Nanobody mutations against CysO-cysteine peptidase

The nanobody covers a surface of bacterial CysO-cysteine peptidase where a helix near the N-terminus meets strands and loops near the C-terminus. Valines and isoleucines lie there among charged side chains. Nothing here is measured at the bench: every structure and outcome is a computed prediction.

Target sequence: MLTIRADLVEAMVAHARADHPDEACGVLAGPEGSDRPERYIPMVNAERSPTFYRFDSGEQLKVWRAMEDADEAPVVIYHSHTGTEAYPSRTDIALASEPDAHYVLISTRDPDEHEIRSYRIADGVVTEEPVTIVEQY

Starting nanobody: QLQLVESGGGLVQAGGSMRLSCAASGTSNIITIGWHRQAPGKQRELVAKIFRGVPRYDDSVKGRFTISRDNTKNTVYLQMNSLKVEDTAVYYCAAVTFSRTYREYWGQGTQVTVSS

Predicted starting complex, target first:
């Protein structure tokens, strides 16, 4: 189950809307060993595609190093789909490298109603989990 | 679908009080409901909101405004006391719903004018 603050959901949705029709992507960092995302880190989608995202390698390195220096981990890895449902593509599954992260997808195919779903992705296996939005942890 | 209808706005003297109402109707999974305002030439800003019964206020209205919710009437109130000219704005009721889809709803707005 993903428990996530409302302000972080709002930030991810705003980013997904702003980048539509391109896929948005980013990370929510949290303290090392915590399952609670705390800090919003929007990132550049190097692919600019409606069905595929990829972090720029330089930006990804800087962001991961900054998290490590702050004793943080990537708790959520998110991206948006602009023309399809909130389910990871075959490519998204193949490239998932953080089995302990929550993979959050946001669909902007409907301009007013945005599917938000969370998945665990480990060894090519996708497992959907419930999302619970809270005001505070 | 959720509909939000504001009422209670109007003209009031500085130092006075006013109560805004927001009637919510329809089937929804409301996670947040509250009030925003927009003064002429300014951006819309949060005034107060309720998340699962917990109110939060903008610093500019703390101690003067009180947000409350009557679940039996599905209505949210904003009690505004010690009104100042700078509180003059259009006040909007706003809500967020979520179960599997995230959606924002906005009312039409009600004018509040505080005269000196």
């Amino acid at each position: 189950m993903l428990t996530i603050r409302a302000d972080l959901v709002e930030a991810m949705v705003a980013h997904a809307r702003a980048d539509h029709p391109d896929e948005a992507c980013g990370v929510l960092a949290g303290p090392e060993g915590s399952d609670r995302p705390e800090r919003y880190i929007p990132m550049v989608n190097a692919e600019r595609s409606p069905t595929f995202y990829r972090f720029d390698s330089g930006e990804q390195l800087k962001v991961w190093r900054a998290m490590e220096d702050a004793d943080e981990a990537p708790v959520v890895i998110y991206h948006s789909h602009t023309g399809t449902e909130a389910y990871p593509s075959r490519t998204d599954i193949a490239l998932a490298s953080e089995p302990d992260a929550h993979y959050v997808l946001i669909s902007t195919r409907d301009p007013d109603e945005h599917e938000i779903r969370s998945y665990r992705i480990a060894d090519g296996v996708v497992t959907e989990e419930p999302v619970t939005i809270v005001e505070q942890y | 679908q959720l509909q939000l209808v504001e009422s209670g706005g109007g003209l009031v003297q500085a130092g006075g009080s006013m109560r805004l109402s927001c009637a919510a109707s329809g089937t929804s999974n409301i996670i947040t409901i509250g009030w925003h305002r927009q003064a002429p030439g300014k951006q819309r800003e949060l005034v107060a909101k309720i998340f699962r019964g917990v109110p939060r206020y903008d610093d500019s209205v703390k101690g003067r405004f009180t947000i409350s919710r009557d679940n039996t009437k599905n209505t949210v109130y904003l009690q505004m006391n010690s009104l100042k000219v700078e509180d003059t704005a259009v006040y909007y009721c706003a809500a967020v719903t979520f179960s599997r889809t995230y959606r924002e709803y906005w009312g039409q707005g009600t004018q509040v004018t505080v005269s000196s």

Numbering runs sequentially along each chain, without an antibody scheme. Each round mutates the parent, meaning the best design so far. Mutated residues belong to the binder, and their partners to the target.

Q: Round 1 combines Phe51→Tyr in CDR2 with Phe98→His and Glu104→Pro in CDR3. Both phenylalanines touch target Ile133, and Glu104 forms a salt bridge with target Arg17. What happens?

A: The variant scores far below the parent, which stays. No reliable pose emerges. Adding polarity at hydrophobic contacts, removing a charge and constraining the loop with proline could each contribute.

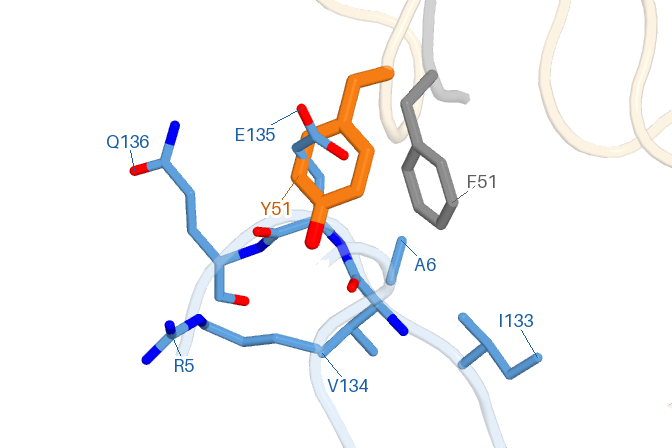
Phe51→Tyr is overlaid on the parent's pose near target Ile133, Val134 and Glu135, with the old side chain gray, the new one orange and target residues blue. Each close-up shows one of several predicted models, with close polar atoms joined by dashes; the text goes by what most predictions agree on, which may be fewer bonds.

Q: Phe51 rests against target Ile133, Val134 and Glu135, Phe98 against target Ile116, Val131 and Ile133, and Arg103 in CDR3 pairs with target Glu113. How do Phe51→Met, Phe98→Ile and Arg103→Lys fare?

A: They are predicted to impair binding severely and are dropped. The binder cannot be placed with confidence. Since hydrophobicity and charge are preserved, side-chain shape probably matters somewhere in this set.

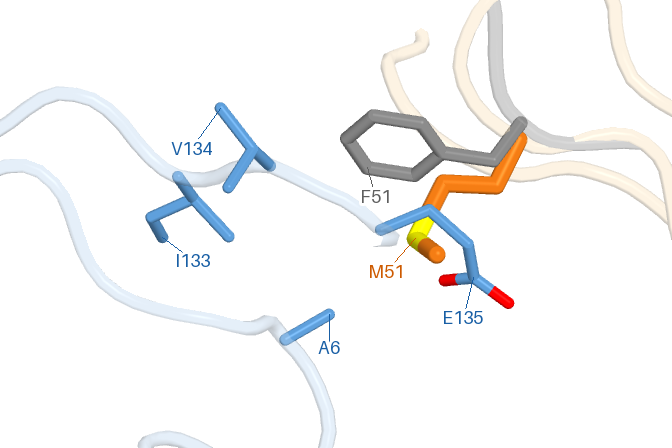
Phe51→Met is overlaid on the parent's pose beside target Ala6, Ile133, Val134 and Glu135.

Q: Thr101 in CDR3 lies against target His114 and Glu115. What does Thr101→Ile do?

A: It is predicted to improve binding and enters the parent. Ile101 contacts target Glu113 and Glu115, perhaps covering their carbon stems better. Elsewhere, binder Arg56 gains a salt bridge to target Glu135, while binder Gln1 loses its hydrogen bond to target Glu113.

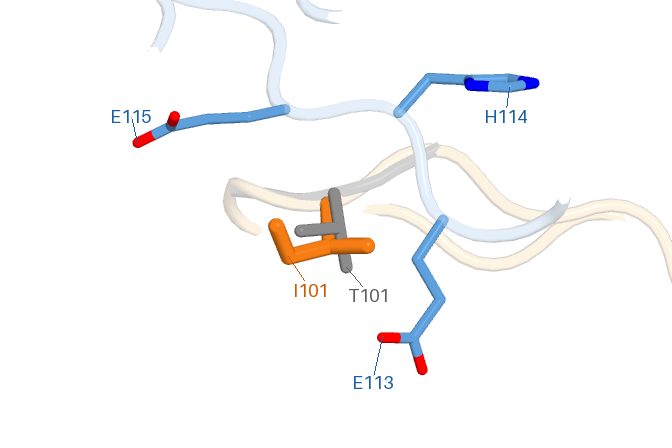
Thr101→Ile is shown with target Glu113, His114 and Glu115.

Q: Tyr102 in CDR3 touches target Val9, Val13 and Ile116, and hydrogen-bonds backbone to backbone with target His114. What follows from Tyr102→Phe?

A: The mutation is expected to hurt, so tyrosine stays. Phenylalanine keeps the same contacts, which leaves the apparent value of the hydroxyl unexplained.

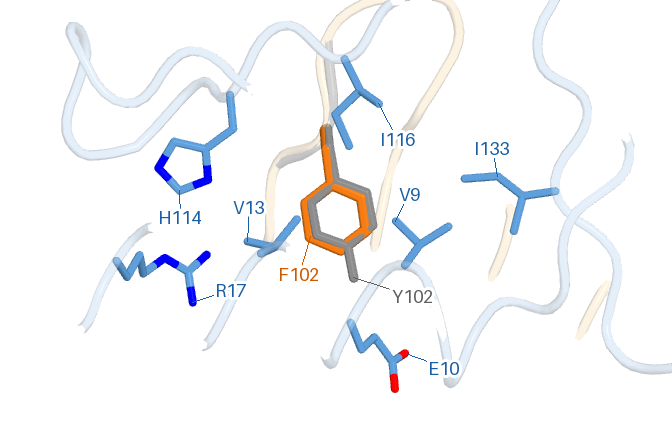
Tyr102→Phe appears among target Val9, Val13, His114 and Ile116.

Q: Arg52 in CDR2 hydrogen-bonds to the backbone of target Ile133. How does Arg52→Ala compare?

A: It scores about level with the parent and is not adopted. Ala52 has no lasting contact, and binder Arg103 no longer touches target Asp112. Those interactions seem to add little on balance.

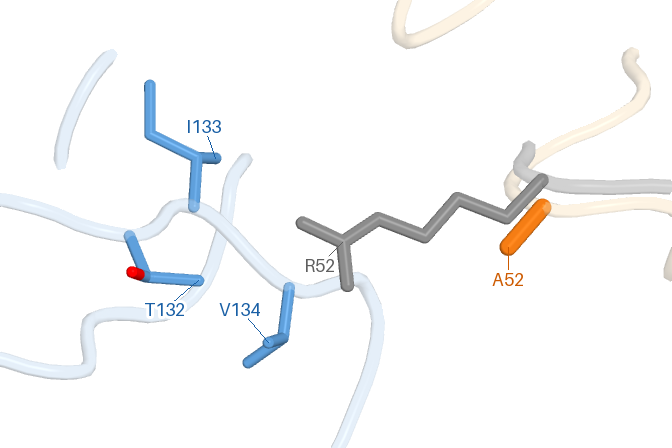
Arg52→Ala is drawn beside target Thr132, Ile133 and Val134.

Q: Ile31 in CDR1 and Phe51 touch target Ile133, while Arg100 and Arg103 in CDR3 pair with target Glu128 and Glu113, respectively. What comes of Ile31→Met, Phe51→Pro, Arg100→Glu and Arg103→Leu?

A: The combination is far inferior by the score and is discarded. Its pose is uncertain. Removing positive charges that face glutamates is a plausible cause, though proline may also distort CDR2.

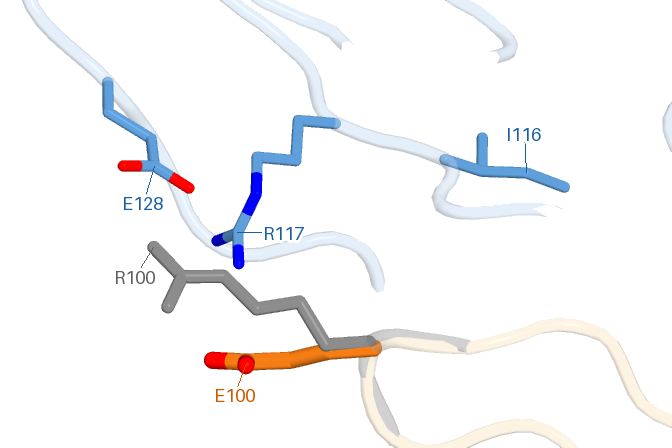
Arg100→Glu is shown with target Ile116, Arg117 and Glu128.

Q: The parent's Arg52 still bonds to the backbone of target Ile133. What about Arg52→Met?

A: This one scores below the parent, and arginine remains. Met52 makes no persistent contact. Alanine loses the same bond without penalty, so that loss alone does not explain the result.

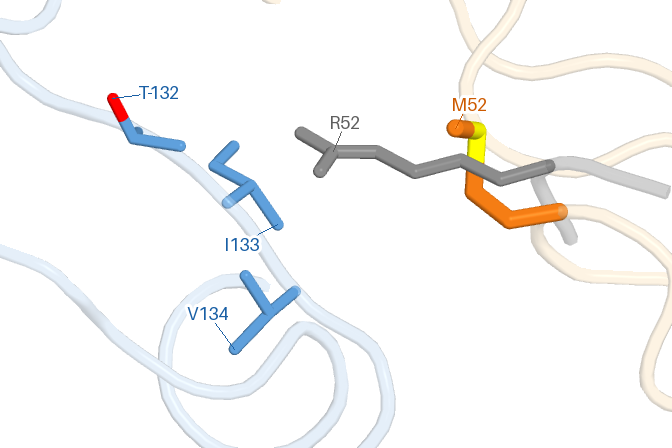
Arg52→Met appears beside target Thr132, Ile133 and Val134.

Q: Round 8 makes Phe51→Tyr, Phe98→Tyr, Tyr102→Leu and Arg103→Asn. The phenylalanines share target Ile133, Tyr102 reaches target Val9 and Val13, and Arg103 pairs with target Glu113. What is the effect?

A: The set is predicted to diminish binding and is left behind. Tyr51 and Tyr98 hydrogen-bond to the target backbone at Ile133 and Ile116, respectively. However, Leu102 misses both valines, Asn103 only grazes the target, and binder Glu104 loses its salt bridge. Such losses probably outweigh the new bonds.

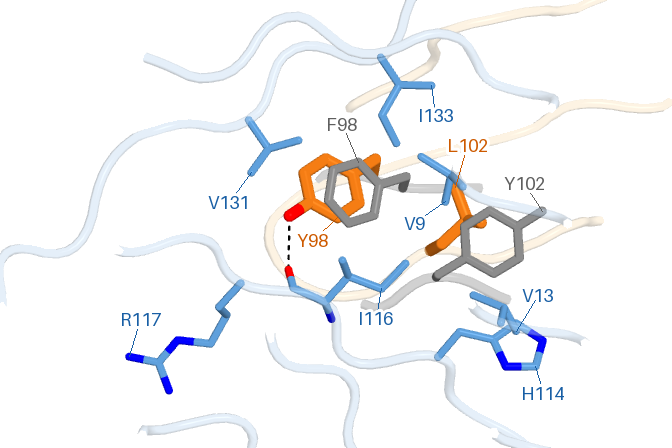
Tyr102→Leu and Phe98→Tyr are drawn with target Val9, Val13, Ile116, Val131 and Ile133.

Q: Arg56 in CDR2 forms a salt bridge with target Glu135, while Phe51 and Phe98 lean on target Ile133 and its neighbors. How do Phe51→Tyr, Arg56→Thr and Phe98→Ile turn out?

A: They are expected to hurt badly, and the parent stands. With no dependable pose, the lost charge pair and poorer hydrophobic filling are only candidate explanations.

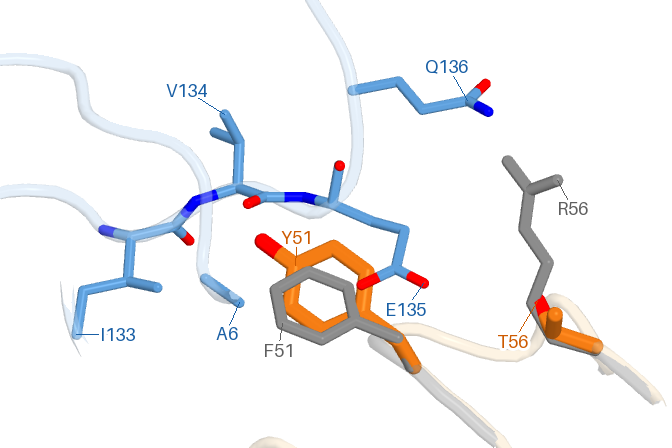
Phe51→Tyr and Arg56→Thr are overlaid on the parent's pose near target Ile133 through Gln136.

Q: Ile31 and Phe98 contact target Ile133, and Arg100 and Arg103 pair with target glutamates. Where do Ile31→Pro, Phe98→Met, Arg100→Gly and Arg103→Leu leave the design?

A: It scores far below the parent and is set aside. No trustworthy placement results. The salt bridges cannot survive these mutations, and glycine may loosen the stretch of backbone that bonds to target Ile116.

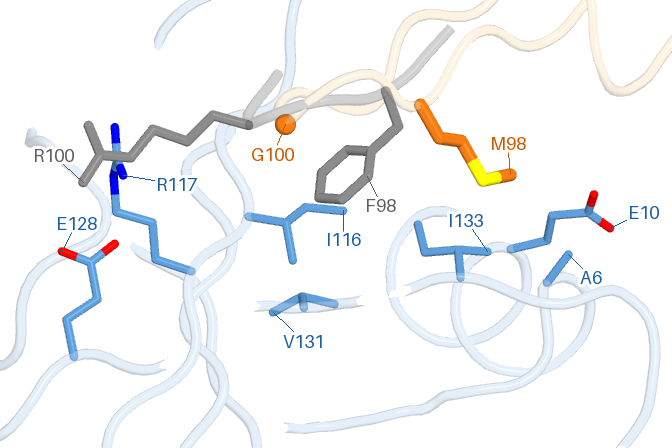
Arg100→Gly and Phe98→Met appear with target Ile116, Glu128, Val131 and Ile133.

Q: Phe51, Phe98 and Tyr102 cover target valines and isoleucines, including Val13, Ile116 and Ile133. What results from Phe51→Gly, Phe98→Met and Tyr102→Glu?

A: Together they are predicted to impair binding greatly, so none is kept. The pose is unresolved. Removing the rings probably uncovers hydrophobic surface, and burying a glutamate there would be costly.

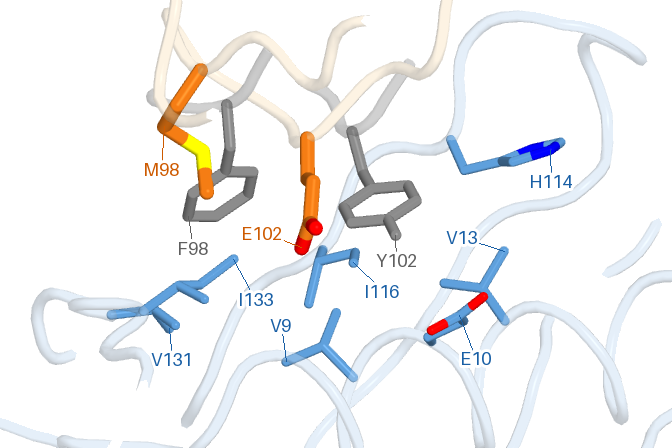
Tyr102→Glu and Phe98→Met are overlaid on the parent's pose by target Val9, Val13, Ile116 and Ile133.

Q: Ile31 and Phe51 both touch target Ile133, while Gly53 in CDR2 has no regular partner. How do Ile31→Leu, Phe51→Leu and Gly53→Asp fare?

A: Superior by the score, this variant becomes the parent. Leu31 keeps target Ile133, Leu51 keeps target Val134 and Glu135, and Asp53 has no stable contact. Binder Lys49 now pairs with target Glu10, binder Val54 touches target Glu135, and binder Tyr102 rests on target His114. The smaller Leu51 may let CDR2 settle differently, but no single mutation can be credited.

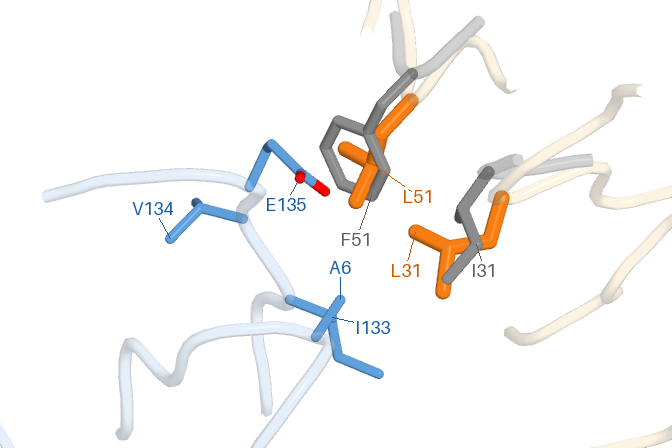
Phe51→Leu and Ile31→Leu are shown with target Ala6, Ile133, Val134 and Glu135.

Q: Arg52 bonds to the backbone of target Ile133 and Val54 touches target Glu135, whereas Asn29 in CDR1 and Val96 in CDR3 lack steady partners. What do Asn29→Asp, Arg52→Asp, Val54→Ile and Val96→Ile do?

A: They are predicted to boost binding and all carry forward. Asp52 hydrogen-bonds to the backbone of target Glu135, and Ile54 spans target Glu135 and Gln136. Ile96 just brushes target Glu10, and Asp29 stays unengaged. A closer fit to the target's tail may explain the joint gain.

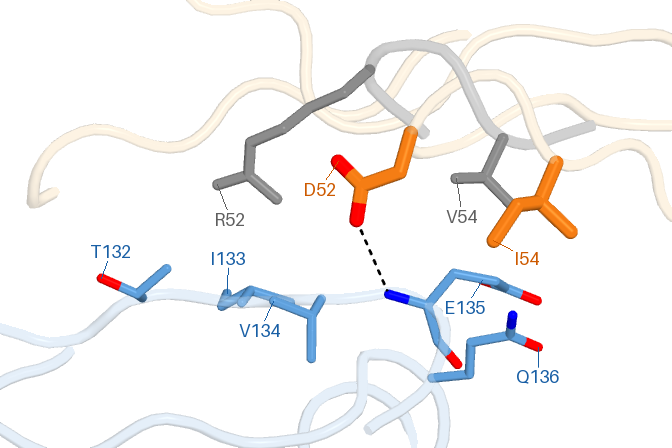
Arg52→Asp and Val54→Ile are drawn along target Thr132 through Gln136.

Q: Glu104 forms a salt bridge with target Arg17. What is the effect of Glu104→Arg?

A: It is expected to hurt severely, so glutamate stays. Arg104 only skims target Glu10. Binder Tyr102 gains target Ile133, but binder Lys49 loses its salt bridge and Asp52 its hydrogen bond. Reversing the charge opposite Arg17 likely unsettles the wider interface.

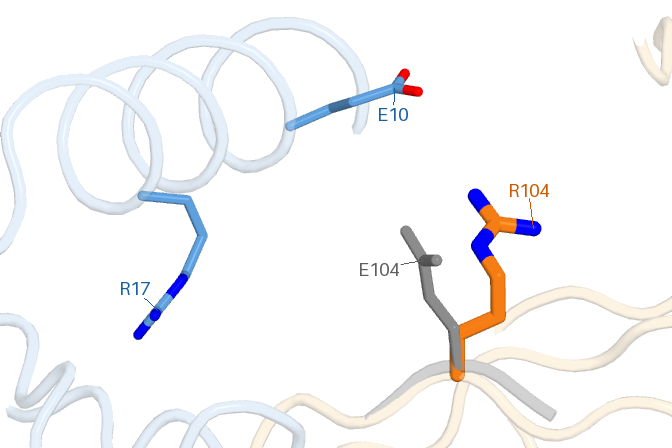
Glu104→Arg appears with target Glu10 and Arg17.

Q: Leu31 touches target Ile133, Leu51 target Val134 and Glu135, and Ile101 target Glu113 and Glu115. What happens with Leu31→Lys, Leu51→Ile and Ile101→Asn?

A: The variant scores below the parent and is dropped. Asn101 adds hydrogen bonds to target Glu113 and Arg117, and more form elsewhere, but Lys31 loses Ile133 and Ile51 loses Val134. The polar gains apparently fail to repay the lost hydrophobic contact.

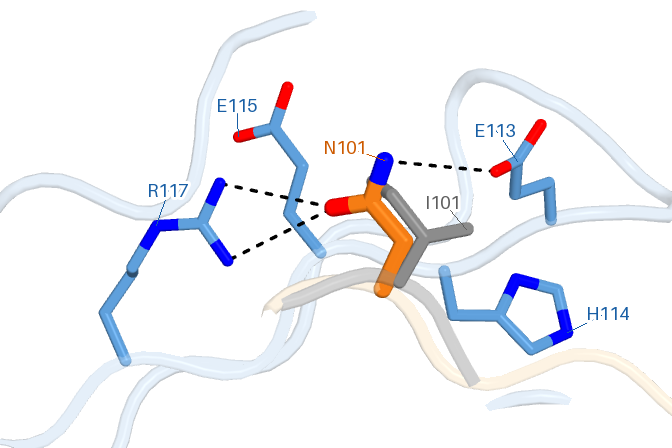
Ile101→Asn is shown with target Glu113, His114, Glu115 and Arg117.

Q: In the current parent, Tyr102 sits against target Val9, Val13, His114 and Ile116. How does Tyr102→Phe do in this setting?

A: It is again inferior by the score, and tyrosine is retained. Phe102 keeps those contacts and adds target Glu10, while binder Asp52 loses its hydrogen bond. The hydroxyl seems useful, although the local contacts do not show why.

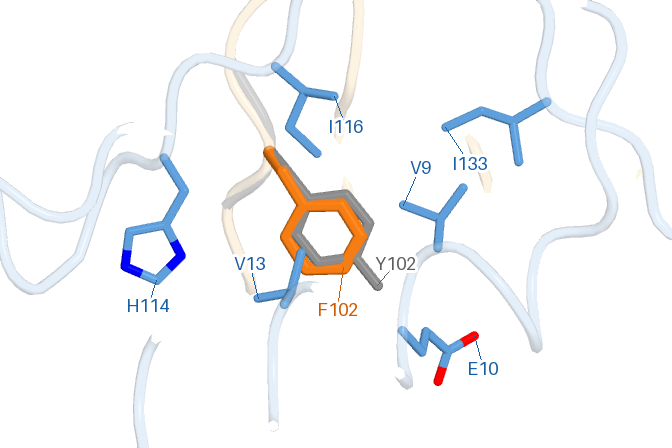
Tyr102→Phe is drawn among target Val9, Glu10, Val13, His114 and Ile116.

Q: Leu51 touches target Val134 and Glu135, Asp52 bonds to the latter's backbone, and Ile101 lies on target Glu113 and Glu115. What follows from Leu51→Phe, Asp52→Arg and Ile101→Lys?

A: They are predicted to diminish binding sharply and are rejected. Phe51 adds target Ala6 and Ile133, Arg52 bonds to the Ile133 backbone, and Lys101 pairs with target Glu113. Yet binder Lys49 loses its salt bridge and binder Ile54 leaves the target's tail, suggesting that bulkier residues may disrupt the fit of CDR2.

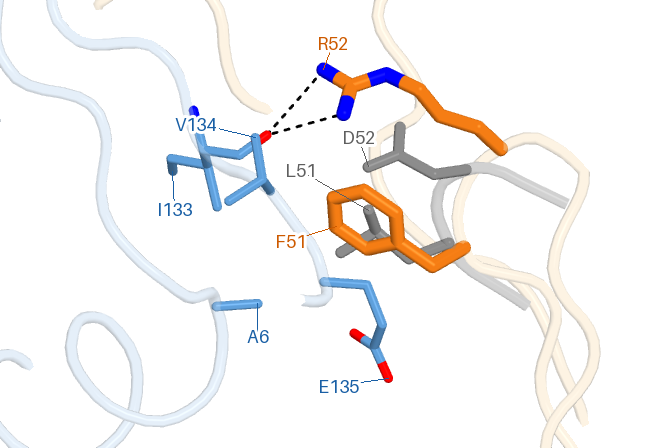
Leu51→Phe and Asp52→Arg appear beside target Ala6, Ile133, Val134 and Glu135.

Q: Lys49 and Arg103 pair with target Glu10 and Glu113, respectively, Ile54 covers target Glu135 and Gln136, and Tyr102 meets the target helix. What comes of Lys49→His, Ile54→Ser, Tyr102→Phe and Arg103→His?

A: The result scores far below the parent, which is kept. His49 hydrogen-bonds to target Glu135, His103 touches target Asp112 and Glu113, and Phe102 holds the ring's contacts. Both salt bridges vanish, Ser54 disengages and binder Asp52 loses its bond. These losses probably compound the cost of removing the tyrosine hydroxyl.

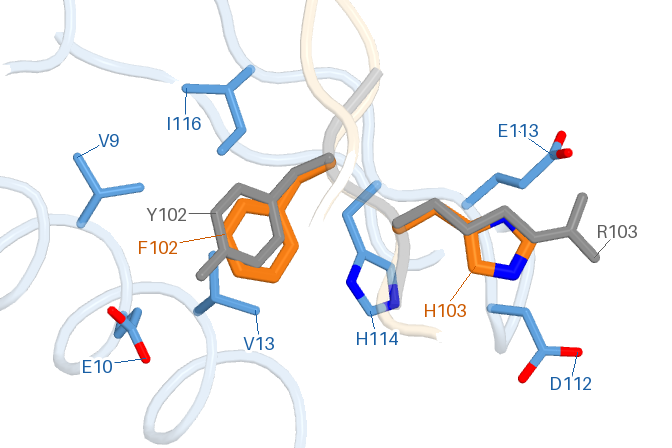
Tyr102→Phe and Arg103→His are shown with target Val9, Val13, Asp112, Glu113 and His114.

The best design overall comes from round 13 and scores far above the start, with a confidently predicted interface. It carries Asn29→Asp, Ile31→Leu, Phe51→Leu, Arg52→Asp, Gly53→Asp, Val54→Ile, Val96→Ile and Thr101→Ile.

Final nanobody: QLQLVESGGGLVQAGGSMRLSCAASGTSDILTIGWHRQAPGKQRELVAKILDDIPRYDDSVKGRFTISRDNTKNTVYLQMNSLKVEDTAVYYCAAITFSRIYREYWGQGTQVTVSS

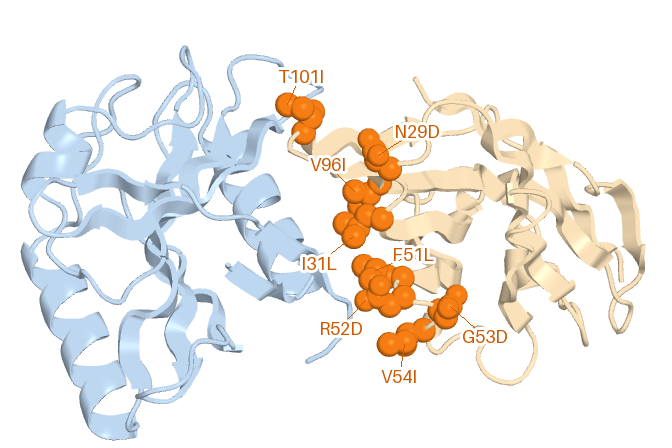
The whole final complex shows the target in pale blue and the binder in pale orange, with side chains that differ from the start as orange spheres.

The predictions favor a binder whose CDR3 covers the target's hydrophobic patch, with Phe98 on target Ile116, Val131 and Ile133, and Tyr102 on target Val9, Val13 and Ile116. The backbones of binder residues 100 and 102 pair with the target strand, and isoleucine is preferred to threonine between them. Around this core, charges are matched: binder Lys49, Arg56, Arg100 and Arg103 meet target Glu10, Glu135, Glu128 and Glu113, respectively, and binder Glu104 meets target Arg17. Along the target's tail, the favored combination is aliphatic side chains at binder positions 31, 51 and 54, with aspartate at 52.

The clearest things to avoid in the binder are arginine at 104, phenylalanine at 102 and methionine at 52, each tested alone. Replacing Phe98 or the CDR3 arginines at 100 and 103, introducing prolines at the interface, and trading hydrophobic contact for hydrogen bonds are also disfavored, though that evidence comes only from combined mutations.